# Nanobody design against ribosomal protein bS20

The target is small ribosomal subunit protein bS20 from Spirochaetota.

Target sequence: MAIHKSVLKRERQTDVARLRNRIIKSKVHTAKLRLEQAIISKDKEDSYARLSTFMSEVDKSVKRGIFQRNKGARLKSRATKKVKIAFNEMLVK

Starting nanobody, numbered sequentially rather than by an antibody scheme: QVQLVESGGGLVQPGGSLRLSCAASGSFSKYGEPGWYRQAPGKQRELVAHIFNEALIQYADSVKGRFTISRDNAKNTVYLQMNSLKPEDTAVYYCNEKVYVGPSGPSSPPRSYDSWGQGTQVTVSS

Computed backbone of the complex, before any changes:
Amino acid sequence: MAIHKSVLKRERQTDVARLRNRIIKSKVHTAKLRLEQAIISKDKEDSYARLSTFMSEVDKSVKRGIFQRNKGARLKSRATKKVKIAFNEMLVK
Amino acid sequence: QVQLVESGGGLVQPGGSLRLSCAASGSFSKYGEPGWYRQAPGKQRELVAHIFNEALIQYADSVKGRFTISRDNAKNTVYLQMNSLKPEDTAVYYCNEKVYVGPSGPSSPPRSYDSWGQGTQVTVSS
Repeated sequence: MAIHKSVLKRERQTDVARLRNRIIKSKVHTAKLRLEQAIISKDKEDSYARLSTFMSEVDKSVKRGIFQRNKGARLKSRATKKVKIAFNEMLVK
Repeated sequence: QVQLVESGGGLVQPGGSLRLSCAASGSFSKYGEPGWYRQAPGKQRELVAHIFNEALIQYADSVKGRFTISRDNAKNTVYLQMNSLKPEDTAVYYCNEKVYVGPSGPSSPPRSYDSWGQGTQVTVSS
């Protein structure tokens, strides 16, 4: 049973894309957890650093089409609000 | 790395105002933390204000209510509006950007690095 060469190439490319997308989603999840841990620890500097990382990972996910633009915006807005509430910082808008 | 150039310093009487500008040679990092520090002669450099992601702002207690940090992304510029100036505000003011680099592992803290401008002198004297 011979499989056409173009079908095998397409299956390999699809598998690579699925793995890449799963890695990117995992990085967003991990960044969210680390941010939440920093907030619970009340470490302001670490929380700012983790917020920066989380937002960058969300933007990567949106750029690659893994998250819709509106979902990415909501995730970033919610994370920023958590940091503001925890440390009572003024939002610029 | 971005190069930072401060301007707007000078001599002003107590109660006066100045507006400092910090122009970046390129764009500030999207999730960087631009800000202002100052150093009086014989003293340690101290934070004056910084702004993260246009959303989170911190001021030194000594300047709250008198100074306002803002940013103009179209001009790649960060501003410090300084009102009600006091002799104690006399210092060299430095523009800074702190940029965070993602951690290499889950137990590693994020790393950061700072870029600094050359400074602009602010003198408040009667």

All structures and binding effects described here are computed, and none has been measured.

## CDR2 and the target's C-terminal strand

The first design makes the swap A55V in CDR2, where the alanine forms a backbone-to-backbone hydrogen bond with target V92. It ranks worse than the starting design, which remains the parent. The complex cannot be modelled reliably, so the cause is uncertain, though a branched side chain may crowd the strand pairing.

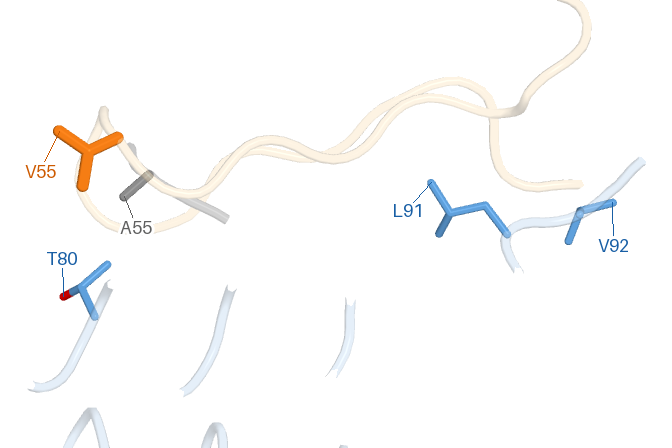
A55V beside target T80, L91 and V92, with the old side chain gray, the new one orange and target residues blue. In every panel, a dashed line is a polar contact in that particular model; the discussion ignores those that don't recur across predictions.

Y59K replaces a CDR2 tyrosine that only grazes target M90. Computed binding is essentially unchanged, and the swap is not kept. The lysine grazes M90 too, suggesting that little depends on this ring.

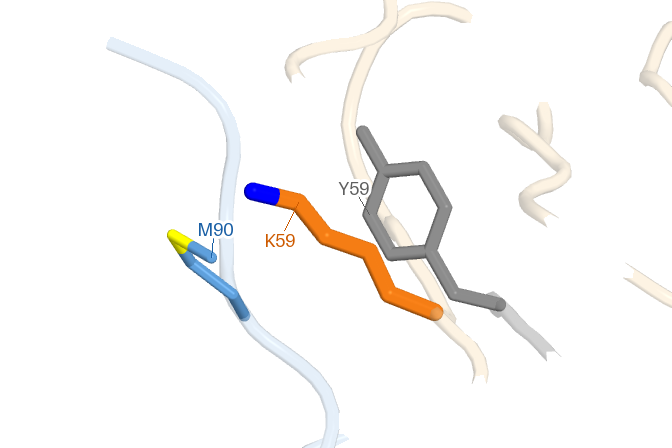
Y59K beside target M90.

## CDR3 and the helical face

S104G removes a CDR3 serine with no lasting target contact. The calculation favors this design, and it becomes the parent. The glycine just brushes target R50, but the backbones of binder P103 and G105 now hydrogen-bond to that arginine, and binder L56 meets target L91. The loop may settle differently without the serine, although these contacts need not be the cause of the gain.

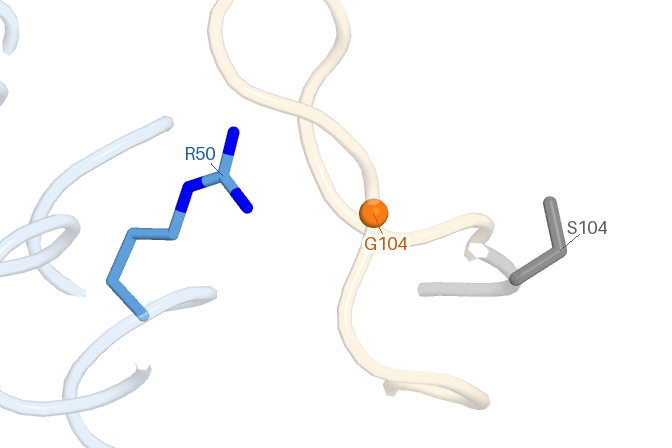
S104G near target R50, with the old binder laid onto the new pose.

P109K changes a CDR3 proline that rests on target D46. The design ranks level with the parent and is set aside. The lysine keeps the D46 contact and adds a salt bridge to target D43, while binder L56 leaves target L91 and binder K30 moves away from target K76. An exposed salt bridge may earn little, since water solvates both charges well.

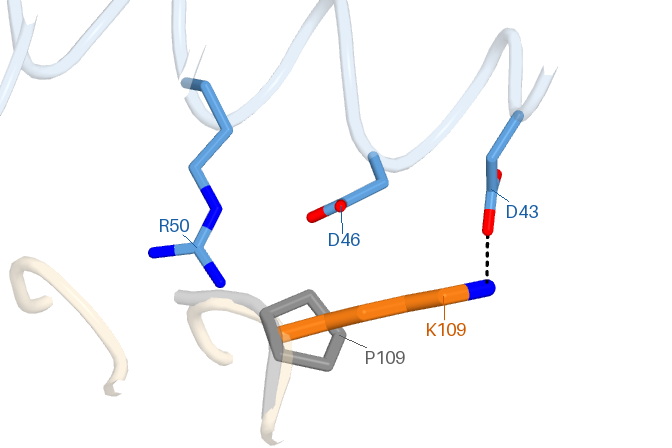
P109K with target D43, D46 and R50.

Y100D alters a CDR3 tyrosine lying against target Y48, A49 and S52. Computed binding goes down sharply, and no dependable pose emerges. The likely problem is that a broad ring covering the helix gives way to a short, charged group that is costly to bury.

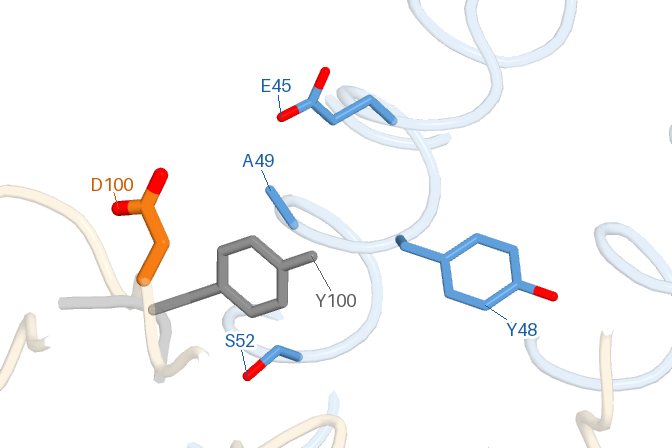
Y100D with target E45, Y48, A49 and S52, the variant laid onto the parent's pose.

## Around target Y48 and D46

In CDR1, E33L replaces a glutamate that sits against target Y48. This design ranks far better and takes over as the parent. The leucine has no consistent target contact in this model; binder K30 draws away from the like-charged target K76, and binder L56 loses target L91. The contacts do not explain so large a gain, but removing a partly buried charge beside an aromatic ring plausibly helps.

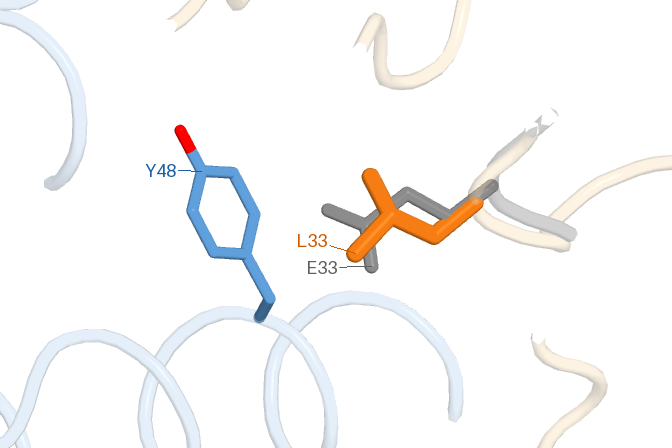
E33L beside target Y48.

P109G replaces the CDR3 proline, which now only skims target D46 and R50. The swap is disfavored by the calculation and dropped. Glycine skims the same residues, so the cost may come from a looser backbone, as glycine allows more conformations than either proline or lysine.

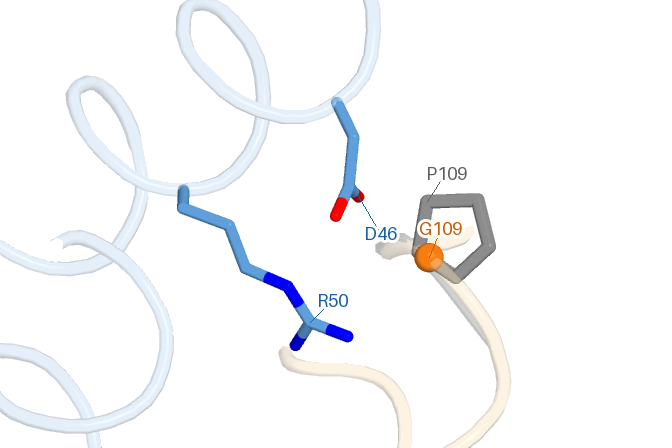
P109G near target D46 and R50.

F52D changes the CDR2 phenylalanine seated on target Y48, L51, S52 and M55. The design ranks far worse, and its placement on the target is uncertain. This largely nonpolar patch probably needs a hydrophobic cover, which a carboxylate cannot supply.

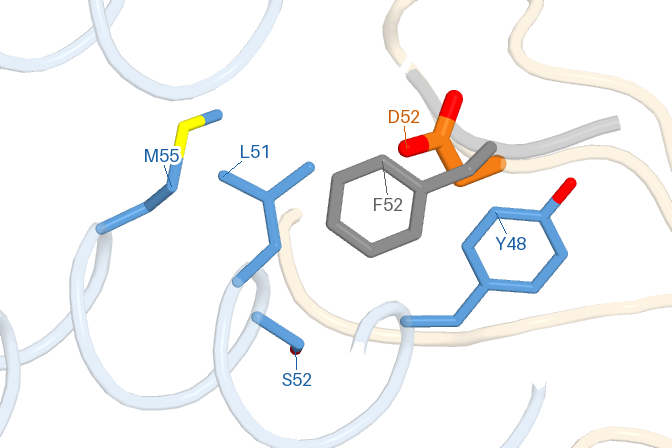
F52D with target Y48, L51, S52 and M55.

Q58S shortens a CDR2 glutamine that leans on target K44 and E89. Computed binding goes up, and the swap joins S104G and E33L in the parent. The serine hydrogen-bonds to K44 and E89, while binder H50 reaches target Y48 and binder L56 reaches E89. A small hydroxyl group seems to suit these charged neighbors and may let CDR2 sit closer.

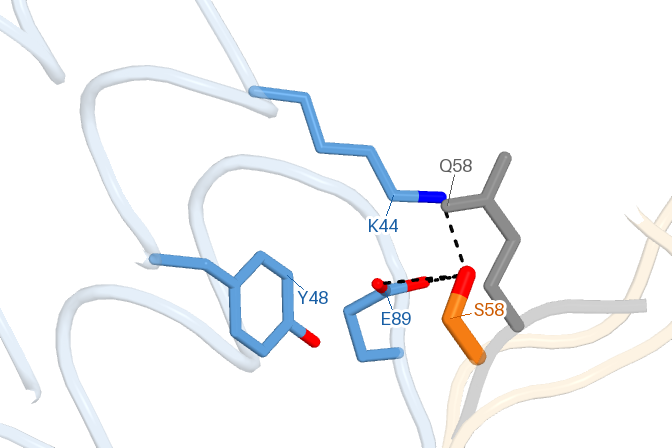
Q58S with target K44, Y48 and E89.

## Side chains facing the helices

P103L replaces a CDR3 proline whose backbone hydrogen-bonds to target R50. The ranking hardly moves, so the parent stays. The leucine keeps that bond and spreads over target K27, T30, A31 and E57, but binder Y100 loses target Y48. Added contact on this fairly polar surface appears to bring no net benefit.

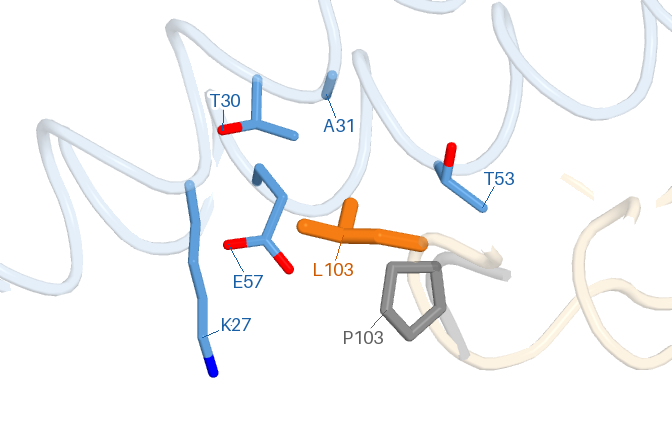
P103L with target K27, T30, A31, T53 and E57.

L56G strips the side chain from a CDR2 leucine nestled among target Y48, T80, V83, K84 and E89. The calculation strongly disfavors it. Glycine retains only a faint contact with Y48, and the backbone bonds from binder A55 and I57 to target V92 and M90 disappear. Binder Y100 also leaves Y48, and binder K30 again nears target K76. The leucine probably both fills a pocket and holds CDR2 in place for strand pairing.

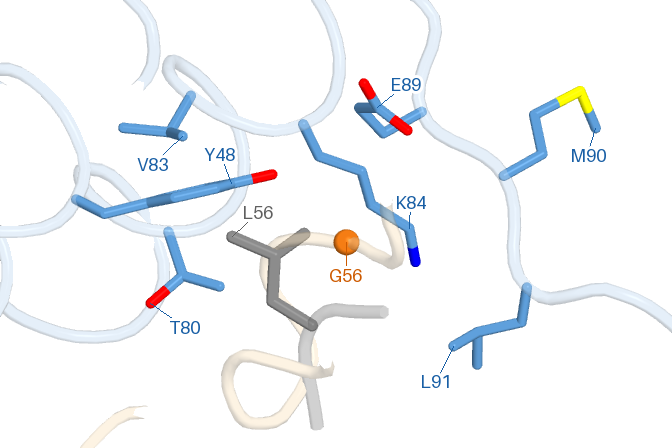
L56G with target Y48, T80, V83, K84, E89, M90 and L91.

L56Y puts a larger, aromatic residue among the same target neighbors. Computed binding drops steeply. The tyrosine lies against target T80, K84 and L91, missing Y48, V83 and E89, and binder Y100 loses Y48 as well. Taken with the glycine result, this suggests a pocket that must be filled but cannot seat a long, flat ring.

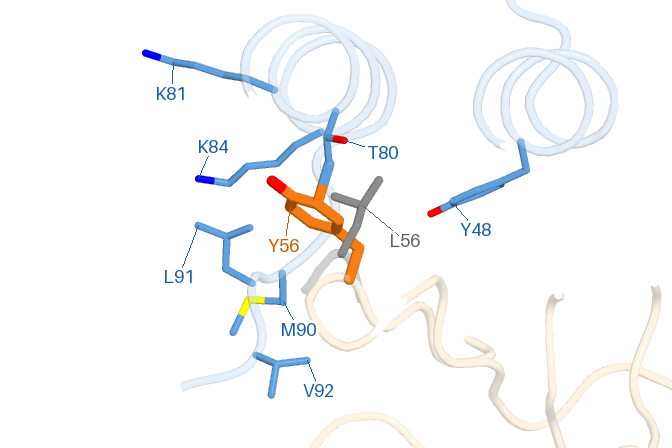
L56Y with target Y48, T80, K81, K84, M90, L91 and V92.

Y31K changes a CDR1 tyrosine that covers target S52, M55, S56 and D59. Its side chain hydrogen-bonds to target D59 and K76, and its backbone to S52. The design ranks far below the parent. The lysine retains only the backbone bond, and binder K30 loses its salt bridge to D59. Tyrosine evidently combines packing with a well-placed hydroxyl, which a flexible positive charge does not replace even near an aspartate.

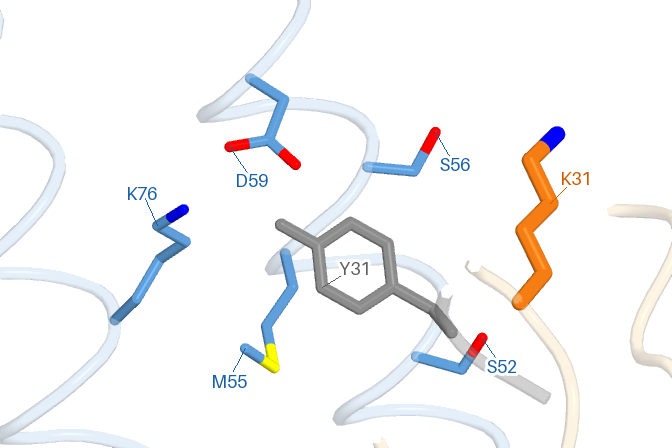
Y31K with target S52, M55, S56, D59 and K76.

## The CDR3 loop near target R50

G104T adds a branched side chain where the glycine lightly touches target R34 and R50. Computed binding holds steady, and the glycine stays. The threonine brushes target K27, binder P106 shifts from target R34 to T30, and binder P103 and G105 lose their backbone bonds to R50. The loop apparently has alternative placements of similar worth.

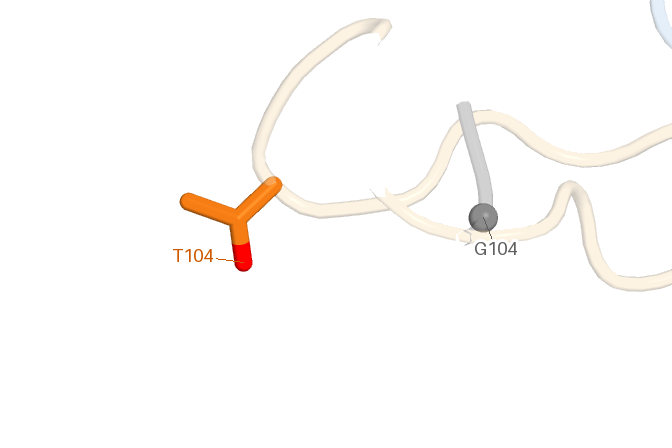
G104T, with the old binder laid onto the new pose and no target residue close enough to draw.

S108Y enlarges a serine whose backbone hydrogen-bonds to target R50. The calculation shows no real preference, and the swap is not adopted. The bond persists and the ring gains no contact, so this side chain probably points into solvent.

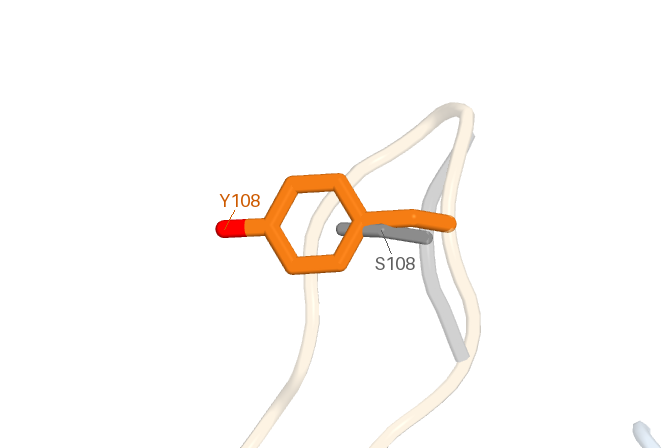
S108Y, with no target residue close enough to draw.

P109V replaces the proline that skims target D46 and R50. It ranks about the same and is not carried forward. The valine rests on D46. With lysine also tolerated and only glycine disfavored, the position may simply need a residue that limits backbone freedom.

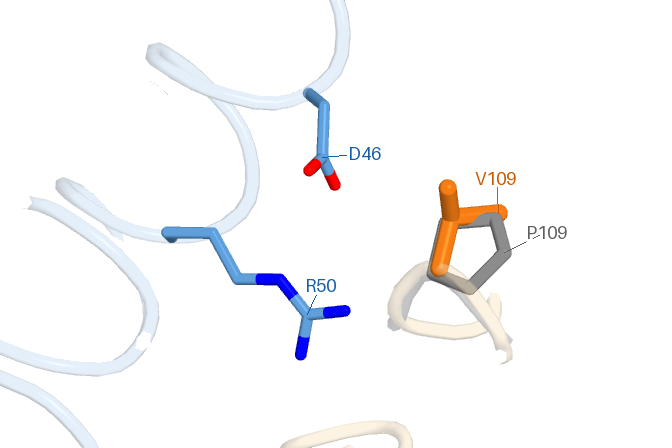
P109V with target D46 and R50.

G105S adds a small side chain to a residue whose backbone bonds to target R50. Computed binding neither rises nor falls appreciably, leaving the parent in place. Serine makes the same bond, which presumably does not require glycine.

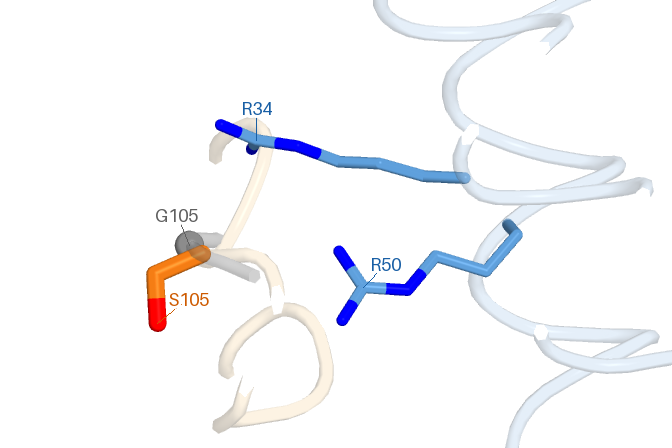
G105S with target R34 and R50.

P103S exchanges the proline, also bonded to target R50 through its backbone, for a small polar residue. The design ties with the parent and is not kept. The bond remains, as it does with leucine, so side-chain identity seems to matter little here.

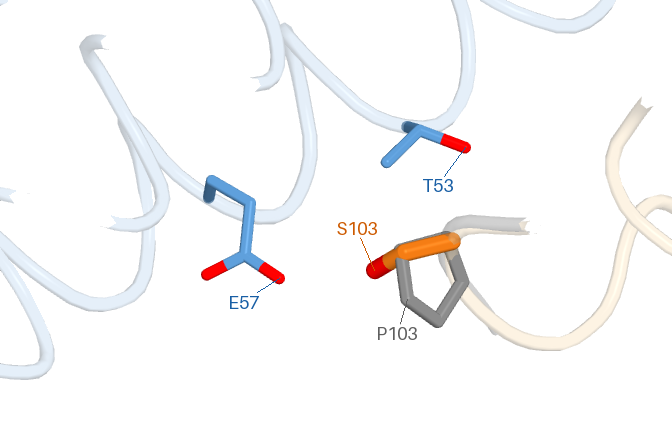
P103S with target T53 and E57.

G104N places an amide side chain at the glycine that brushes target R34 and R50. The ranking is much the same, and the parent is retained. The asparagine finds no stable contact, and binder P103 loses its bond to R50. Since threonine and asparagine both match glycine, the gain from S104G is hard to credit to glycine's flexibility or to the R50 bonds alone.

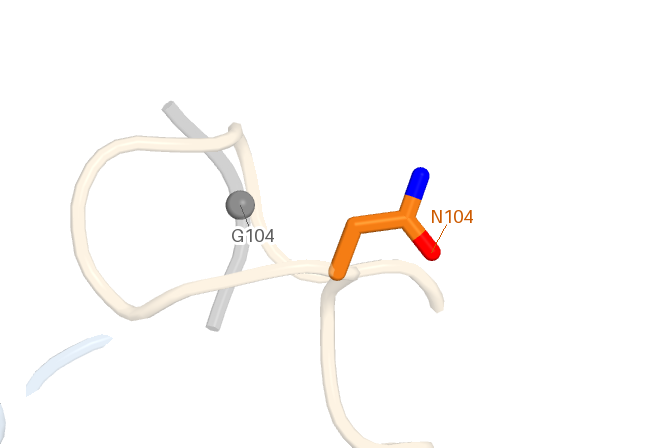
G104N, with the old binder laid onto the new pose and no target residue close enough to draw.

## The interface as a whole

The best design carries E33L+Q58S+S104G. It ranks far better than the start and has a confidently predicted interface, in which binder L33 does lie against target Y48.

Its sequence: QVQLVESGGGLVQPGGSLRLSCAASGSFSKYGLPGWYRQAPGKQRELVAHIFNEALISYADSVKGRFTISRDNAKNTVYLQMNSLKPEDTAVYYCNEKVYVGPGGPSSPPRSYDSWGQGTQVTVSS

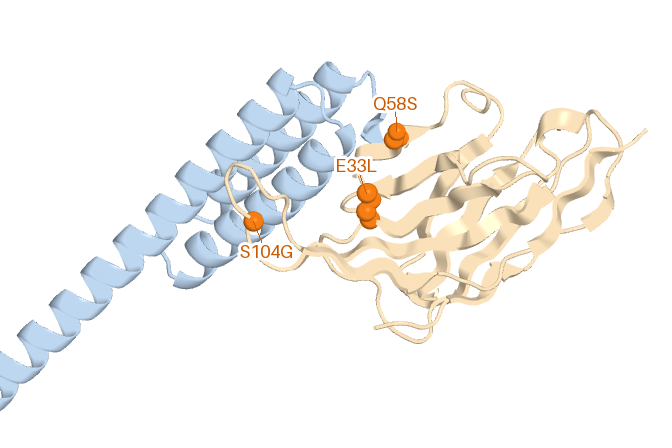
The final complex, with the target pale blue, the binder pale orange and side chains that differ from the start as orange spheres.

The predictions favor uncharged, mostly hydrophobic cover for the helical face around target Y48 and S52: aromatic rings at binder positions 52 and 100, and leucine rather than glutamate at 33. They also favor tyrosine at binder 31, where it both packs and hydrogen-bonds to target D59 and K76.

In CDR2, the calculation prefers a medium aliphatic side chain at 56 for the pocket by target Y48, T80 and V83. Alanine is favored over valine at 55, where the backbone pairs with the target strand, and a small hydroxyl is favored at 58, between target K44 and E89.

Binder positions 103 to 105 and 108 meet target R50 mainly through the backbone and tolerate varied side chains, though glycine ranks above serine at 104. Extra contacts or charges along this loop bring no predicted gain. The swaps predicted to do most harm are aspartate at binder 52 or 100, lysine at 31, and glycine or tyrosine at 56, while glycine at 109 carries a smaller penalty.